Designing a minibinder against a polyhydroxyalkanoic acid system protein

The target is a polyhydroxyalkanoic acid system protein from Gammaproteobacteria, or possibly one domain of it.

Target sequence: MATINIARSHQLPLDEIKQQAEQLAQNLIRRIGGKYRWQGDTVHYTYSGVKARIDCGEGDILIDIKLNFLASVFRGTIEEEVRETLDKHLA

Starting minibinder, 93 residues: GLLSEYSFEVILLSDKFKGGKPQVLTVTFQGVKNKKDGKPVFIATIQHGKNREEFTFTSKEETLDVLDEILSADDTKVDKDEVEEVKKEVKKQ

Predicted structure:
Amino acid sequence: MATINIARSHQLPLDEIKQQAEQLAQNLIRRIGGKYRWQGDTVHYTYSGVKARIDCGEGDILIDIKLNFLASVFRGTIEEEVRETLDKHLA
Amino acid sequence: GLLSEYSFEVILLSDKFKGGKPQVLTVTFQGVKNKKDGKPVFIATIQHGKNREEFTFTSKEETLDVLDEILSADDTKVDKDEVEEVKKEVKKQ
């Protein structure tokens, strides 16, 4: 139903941006639940009705979040949390 | 114009919300006549506090899929008879 797409540039080494991606997934788990796994340089997060993909690159980080009908009501809250986390850790 | 309107609550039962209380979502389905071709359009609204999202469907199938998603949602409570009544109305239009 609703989707969130965020792309940010960064100047961090790949291993450091991967640490930030993992922290983002852990923050989501702490706040709303769910689980994540790594696939290469990509984090896959799932929560009932929420699926997120975080692609870590050498100069960017790409976030795609898909929300089912019921979860869509939280779109603004989830987007704000993700952007605040990125703003805090990326210059 | 408005052809039908149904509203019901979906209660999120999971303690995964760190506020400790069940969250109540208000869901509204409206059947509306499309002025251009006279065909029904379905508008689904979901609200929680100040958060509101609205979706428009021109397909009965898509509308019924969302209703089935609500009926099958984990860690929720909803009046299933009321959701089934909405499904019957969608099928009639």

The site on the target centres on a helical stretch carrying Phe69, Leu70, Ser72, Val73, Phe74 and Arg75, with Met1, Tyr47 and Asn68 nearby. The binder meets it with four strands, a loop and a helix. Every structure and change in binding described here is computed rather than measured. Each step mutates the template, meaning the best design so far, and is compared with it.

Step 1 makes L25F, H48T and V66D. Binder Leu25 touches target Leu70 and Val73, His48 touches target Val73 and Phe74, and Val66 touches target Met1 and Phe69. When introduced together, these mutations are predicted to impair binding severely, and they are dropped. The new phenylalanine reaches target Phe74 and the threonine keeps the old partners, but the aspartate loses target Met1. A charge against target Phe69 is a plausible cost.

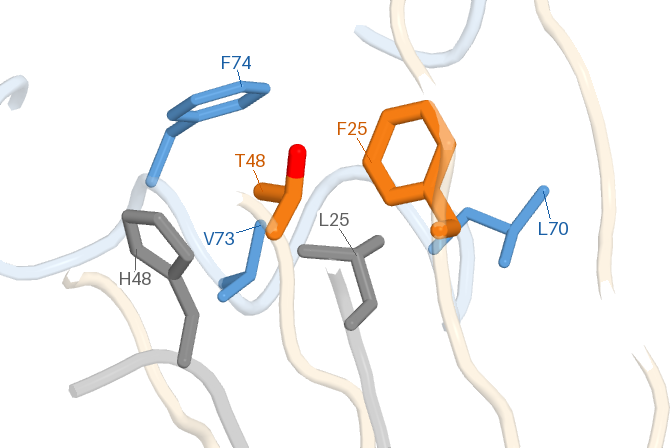
L25F and H48T near target Leu70, Val73 and Phe74, with old side chains gray, new ones orange and target residues blue. Dashes in these pictures mark polar contacts in a single prediction; the discussion ignores those that don't recur across predictions.

Step 2 combines L25Y, H48G and E69W. The first two positions flank target Val73, while binder Glu69 touches target Asn68 and hydrogen-bonds to the backbone of target Phe69. The predicted effect is to weaken binding greatly. No reliable binding arrangement emerges, so contacts cannot explain the loss.

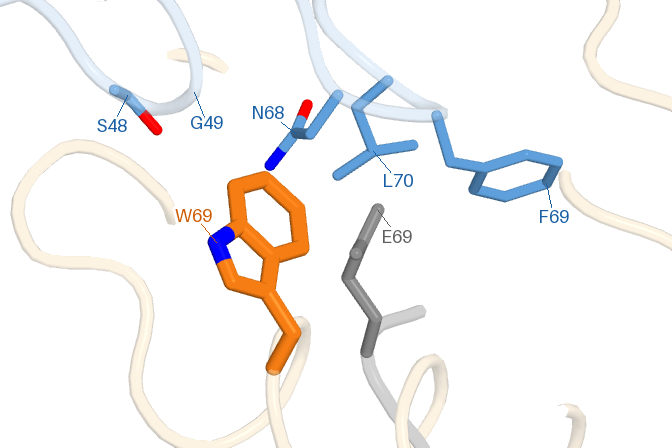
E69W near target Asn68, Phe69 and Leu70.

Step 3 makes F17Y, V66K and I70S. Binder Phe17 rests on target Phe74, Val66 on target Met1 and Phe69, and Ile70 on target Phe69 and Leu70. Predicted binding moves downward. The binder shifts, and the tyrosine meets target Gly33. The lysine lies against target Phe69, while the serine hydrogen-bonds to the backbone there and at target Leu70. These bonds probably fail to repay the loss of nonpolar cover.

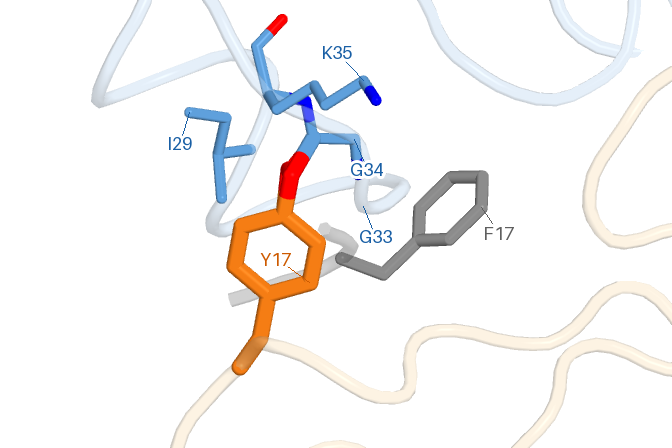
F17Y near target Ile29 and Gly33, with the old binder laid onto the new pose.

Step 4 tries K16I, H48A and V66M. Binder Lys16 touches target Tyr47, His48 covers target Val73 and Phe74, and Val66 meets target Met1 and Phe69. With these in place, the modelled binder underperforms the template. The isoleucine finds target Ile32, Ala71 and Phe74, but binder Val27 and Ala44 lose target Phe69. The longer methionine may disturb how that ring is seated.

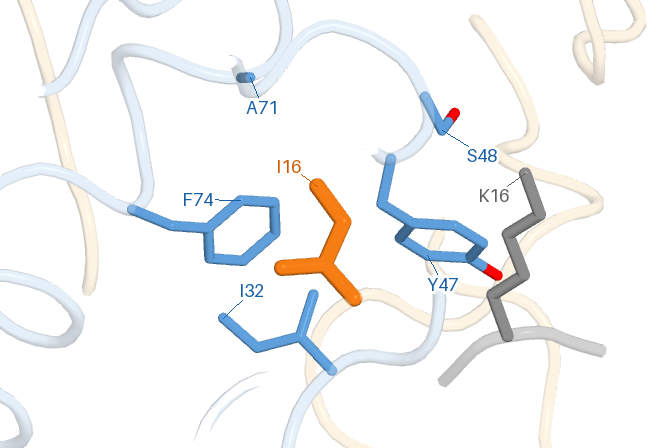
K16I near target Ile32, Tyr47 and Phe74, with the old binder laid onto the new pose.

Step 5 makes L12E, K16R and E53L. Binder Leu12 touches target Phe74, Lys16 touches target Tyr47, and Glu53 forms a salt bridge with target Arg75. The calculation suggests far poorer binding. The binder docks differently, with its new arginine close to the like charge of target Arg75. Charging a hydrophobic contact while removing the salt bridge probably undermines the original arrangement.

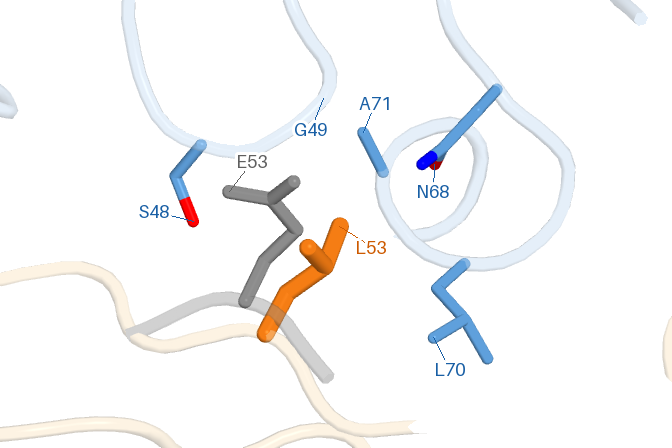
E53L near target Ser48, Leu70 and Ala71, with the old binder laid onto the new pose.

Step 6 combines E53D, I70P and D74E. Binder Glu53 pairs with target Arg75, Ile70 covers target Phe69 and Leu70, and Asp74 grazes target Ser48. With these applied, binding is expected to be sharply reduced. The complex cannot be modelled with confidence. Proline lacks the amide hydrogen that a helix uses, making it one suspect.

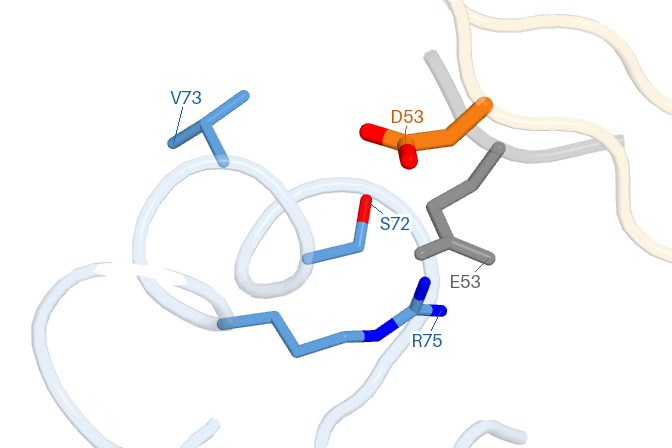
E53D near target Ser72, Val73 and Arg75.

Step 7 makes L25T alone, where the binder's leucine lies against target Leu70 and Val73. This mutation is predicted to impair binding. The threonine holds no lasting contact, presumably because it is too short and polar for this hydrophobic patch.

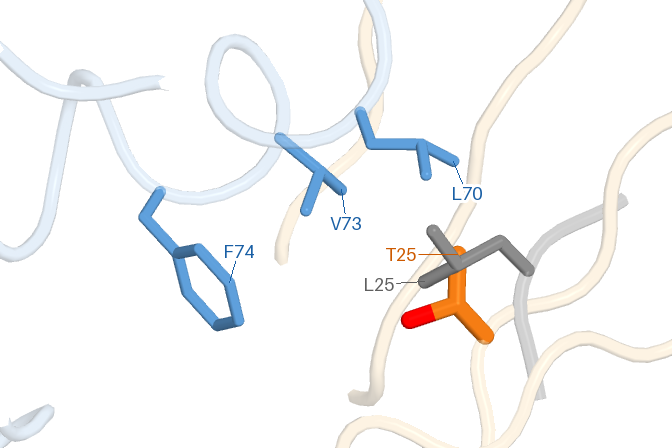
L25T near target Leu70, Val73 and Phe74.

Step 8 tries I46Y, E53Q and E69S. Binder Ile46 touches target Phe69, Leu70 and Val73, and the two glutamates supply the salt bridge and backbone hydrogen bond seen earlier. Their computed effect is to weaken binding greatly. No dependable placement is found, so crowding by tyrosine and loss of the polar anchors remain guesses.

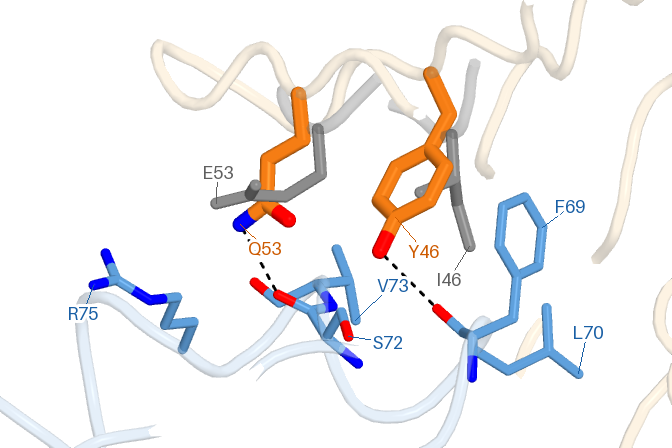
I46Y and E53Q near target Phe69, Val73 and Arg75.

Step 9, still on the starting design, makes K16T, P40K and I46V. Binder Lys16 touches target Tyr47, Pro40 has no regular partner, and Ile46 meets target Phe69, Leu70 and Val73. Predicted binding moves upward, and all three mutations enter the template. The valine keeps the same partners, the new lysine stays out of contact, and binder Thr16 and Phe17 both reach target Ile32. Better seating of the loop may help, though no single mutation can be credited.

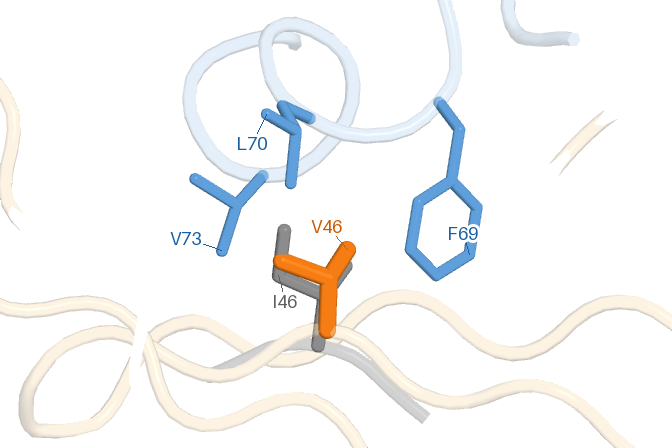
I46V near target Phe69, Leu70 and Val73.

Step 10 combines L25M, N51K and R52M. Binder Leu25 now touches target Leu70 and Phe74, while binder Asn51 and, faintly, Arg52 touch target Val73. So mutated, the binder is predicted to underperform the template. Binder Met25 keeps the leucine's partners, and the lysine trades target Val73 for a hydrogen bond to target Thr77. Such a bond competes with water and may be worth less than the lost packing.

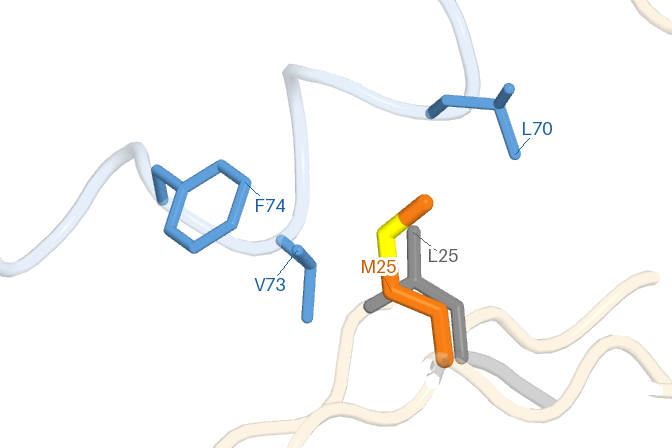
L25M near target Leu70, Val73 and Phe74.

Step 11 makes G19L, at a binder loop glycine with no persistent target contact. Modelling suggests better binding, and the mutation joins the template. The leucine also stays off the target, but binder Phe29 gains target Phe69, and binder Leu25 moves from target Phe74 to Val73. The effect seems indirect, perhaps because replacing glycine restricts the loop.

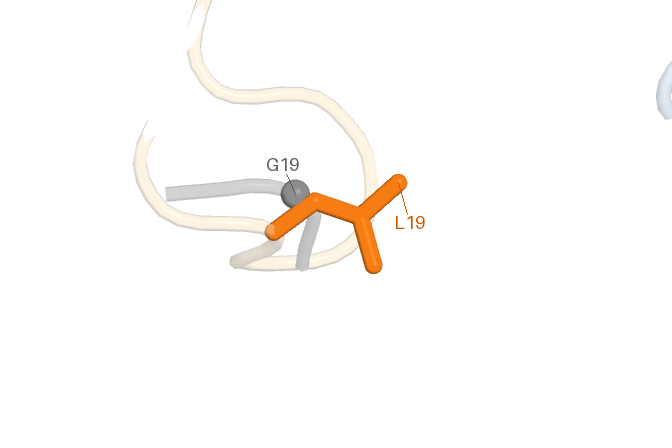
G19L, with no target residue close enough to be drawn.

Step 12 tries D15G, G20S and Q47R. Binder Asp15 brushes target Arg31, Gly20 has no stable partner, and Gln47 brushes target Val73. With these applied, predicted binding is reduced. The new residues remain peripheral, while binder Phe29 loses target Phe69 and binder Phe55 loses target Ala2. Altered loop flexibility could be responsible.

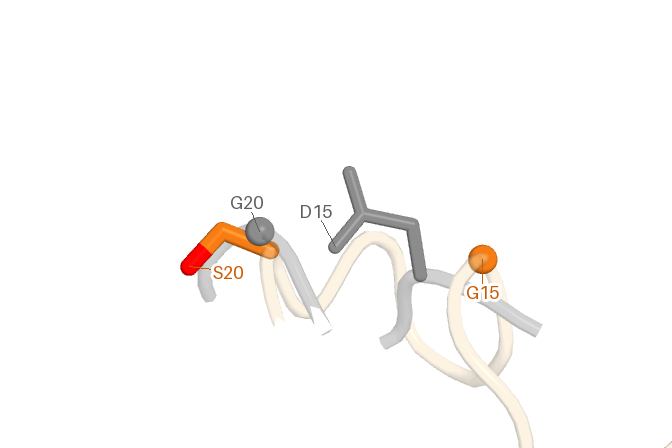
D15G and G20S, with no target residue close enough to be drawn.

Step 13 makes V66A alone, where the binder's helix touches target Phe69. Introduced into the template, it is predicted to impair binding severely. The alanine loses that contact, and binder Val46, Phe55 and Phe57 lose target Leu70, Ala2 and Met1, respectively. Alanine suits helices well, so the likely cost is missing bulk that also supports neighbouring contacts.

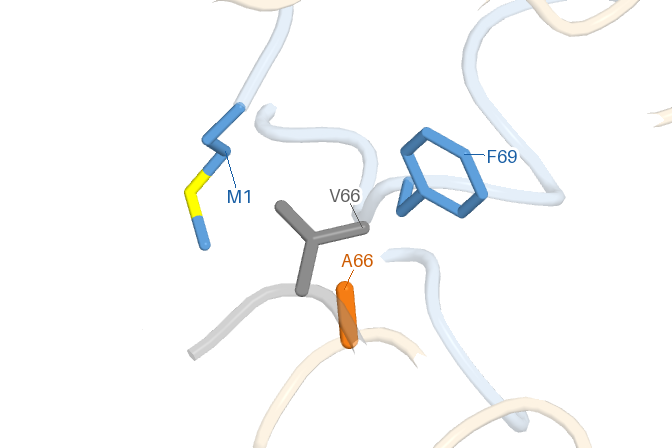
V66A near target Met1 and Phe69.

Step 14 combines K18G, A44G and F55L. Binder Lys18 grazes target Arg31, Ala44 touches target Phe69, and Phe55 spans target Met1, Ala2, Phe69 and Ser72. What they do to modelled binding is weaken it greatly. The leucine keeps only target Phe69, which binder Gly44 scarcely reaches. Shrinking both side chains probably loosens the pocket around that ring.

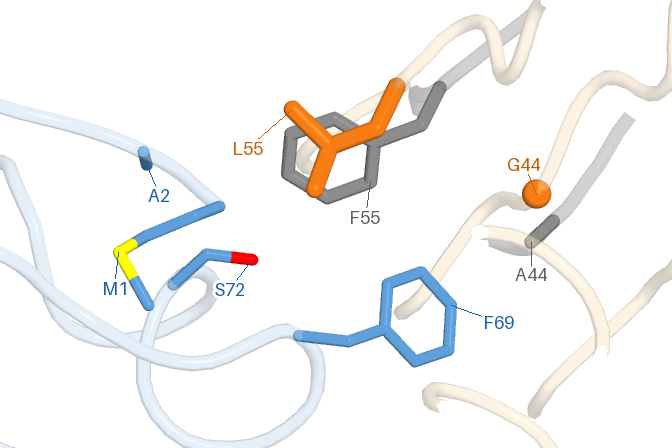
F55L and A44G near target Met1, Ala2, Phe69 and Ser72.

Step 15 makes V27L, V66T and D74E. Both binder valines touch target Phe69, and binder Asp74 now has a backbone hydrogen bond to target Ser48. Predicted binding moves steeply downward. The leucine adds target Leu70 as binder Val46 loses it, and the hydrogen bond disappears. The threonine still meets target Phe69, where its hydroxyl may be unwelcome.

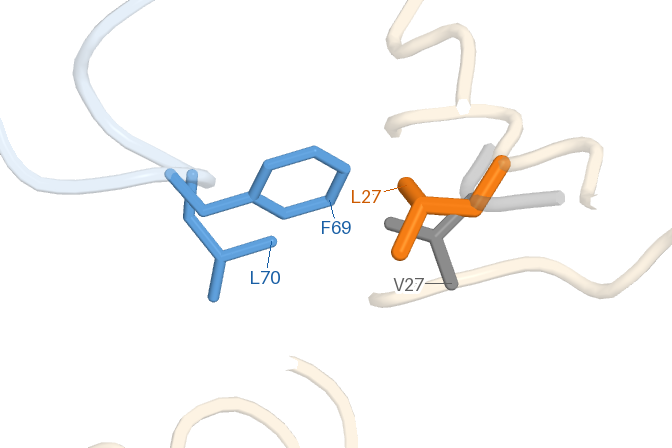
V27L near target Phe69 and Leu70.

Step 16 makes F29Y, at a binder ring touching target Phe69. With it in place, the modelled binder falls behind the template. The tyrosine loses the contact, suggesting that the added hydroxyl lacks either room or a polar partner.

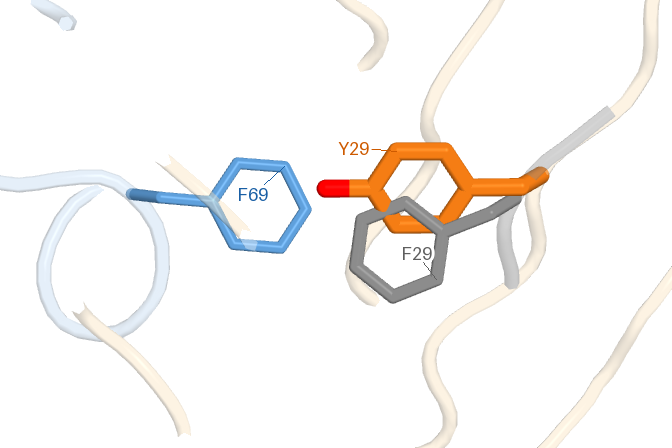
F29Y near target Phe69.

Step 17 tries F17P, H48R and R52E. Binder Phe17 shares a backbone hydrogen bond with target Arg31 and nestles among target Ile32, Phe74, Thr77 and Ile78. Binder His48 covers target Val73 and Phe74, and Arg52 grazes target Val73. The prediction suggests poorer binding. The new arginine keeps the histidine's partners, but the proline and glutamate hold none. Losing the loop's aromatic anchor is the likeliest cause.

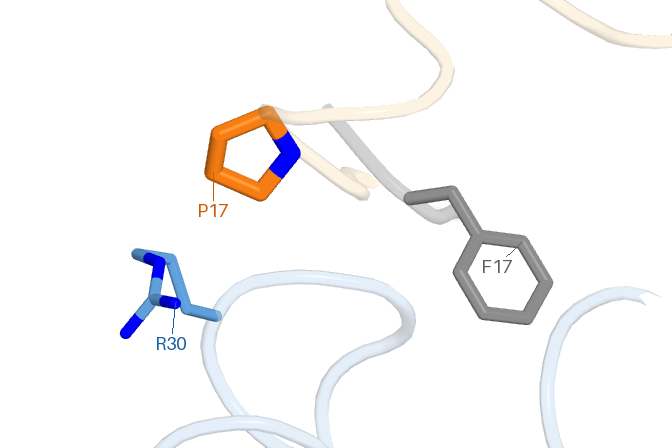
F17P near target Arg30, with the old binder laid onto the new pose.

The best design overall is the template from step 11, carrying K16T, G19L, P40K and I46V. It is predicted to bind better than the start, and its interface is modelled with confidence.

Final sequence: GLLSEYSFEVILLSDTFKLGKPQVLTVTFQGVKNKKDGKKVFIATVQHGKNREEFTFTSKEETLDVLDEILSADDTKVDKDEVEEVKKEVKKQ

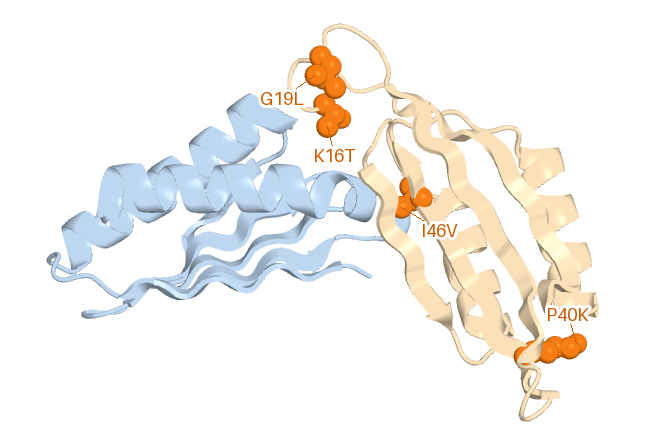
The final complex, with the target pale blue, the binder pale orange and side chains that differ from the start as orange spheres.

The predictions favor a close-fitting nonpolar pocket around target Phe69, built from binder Val27, Phe29, Ala44, Val46, Phe55, Val66 and Ile70, with binder Leu25 covering target Leu70 and Val73. Single mutations support leucine at binder position 25, phenylalanine at 29 and, most strongly, valine at 66. Evidence for the others comes from combined changes.

Around this core, the predictions favor an aromatic binder Phe17 between target Ile32 and Phe74, and leucine over glycine at binder position 19. They also favor keeping binder Glu53 for target Arg75 and binder Glu69 for the target backbone, though neither is tested alone. They disfavor charges or hydroxyls in the pocket, trimming its lining so far that contacts vanish, and, less certainly, proline at contact positions.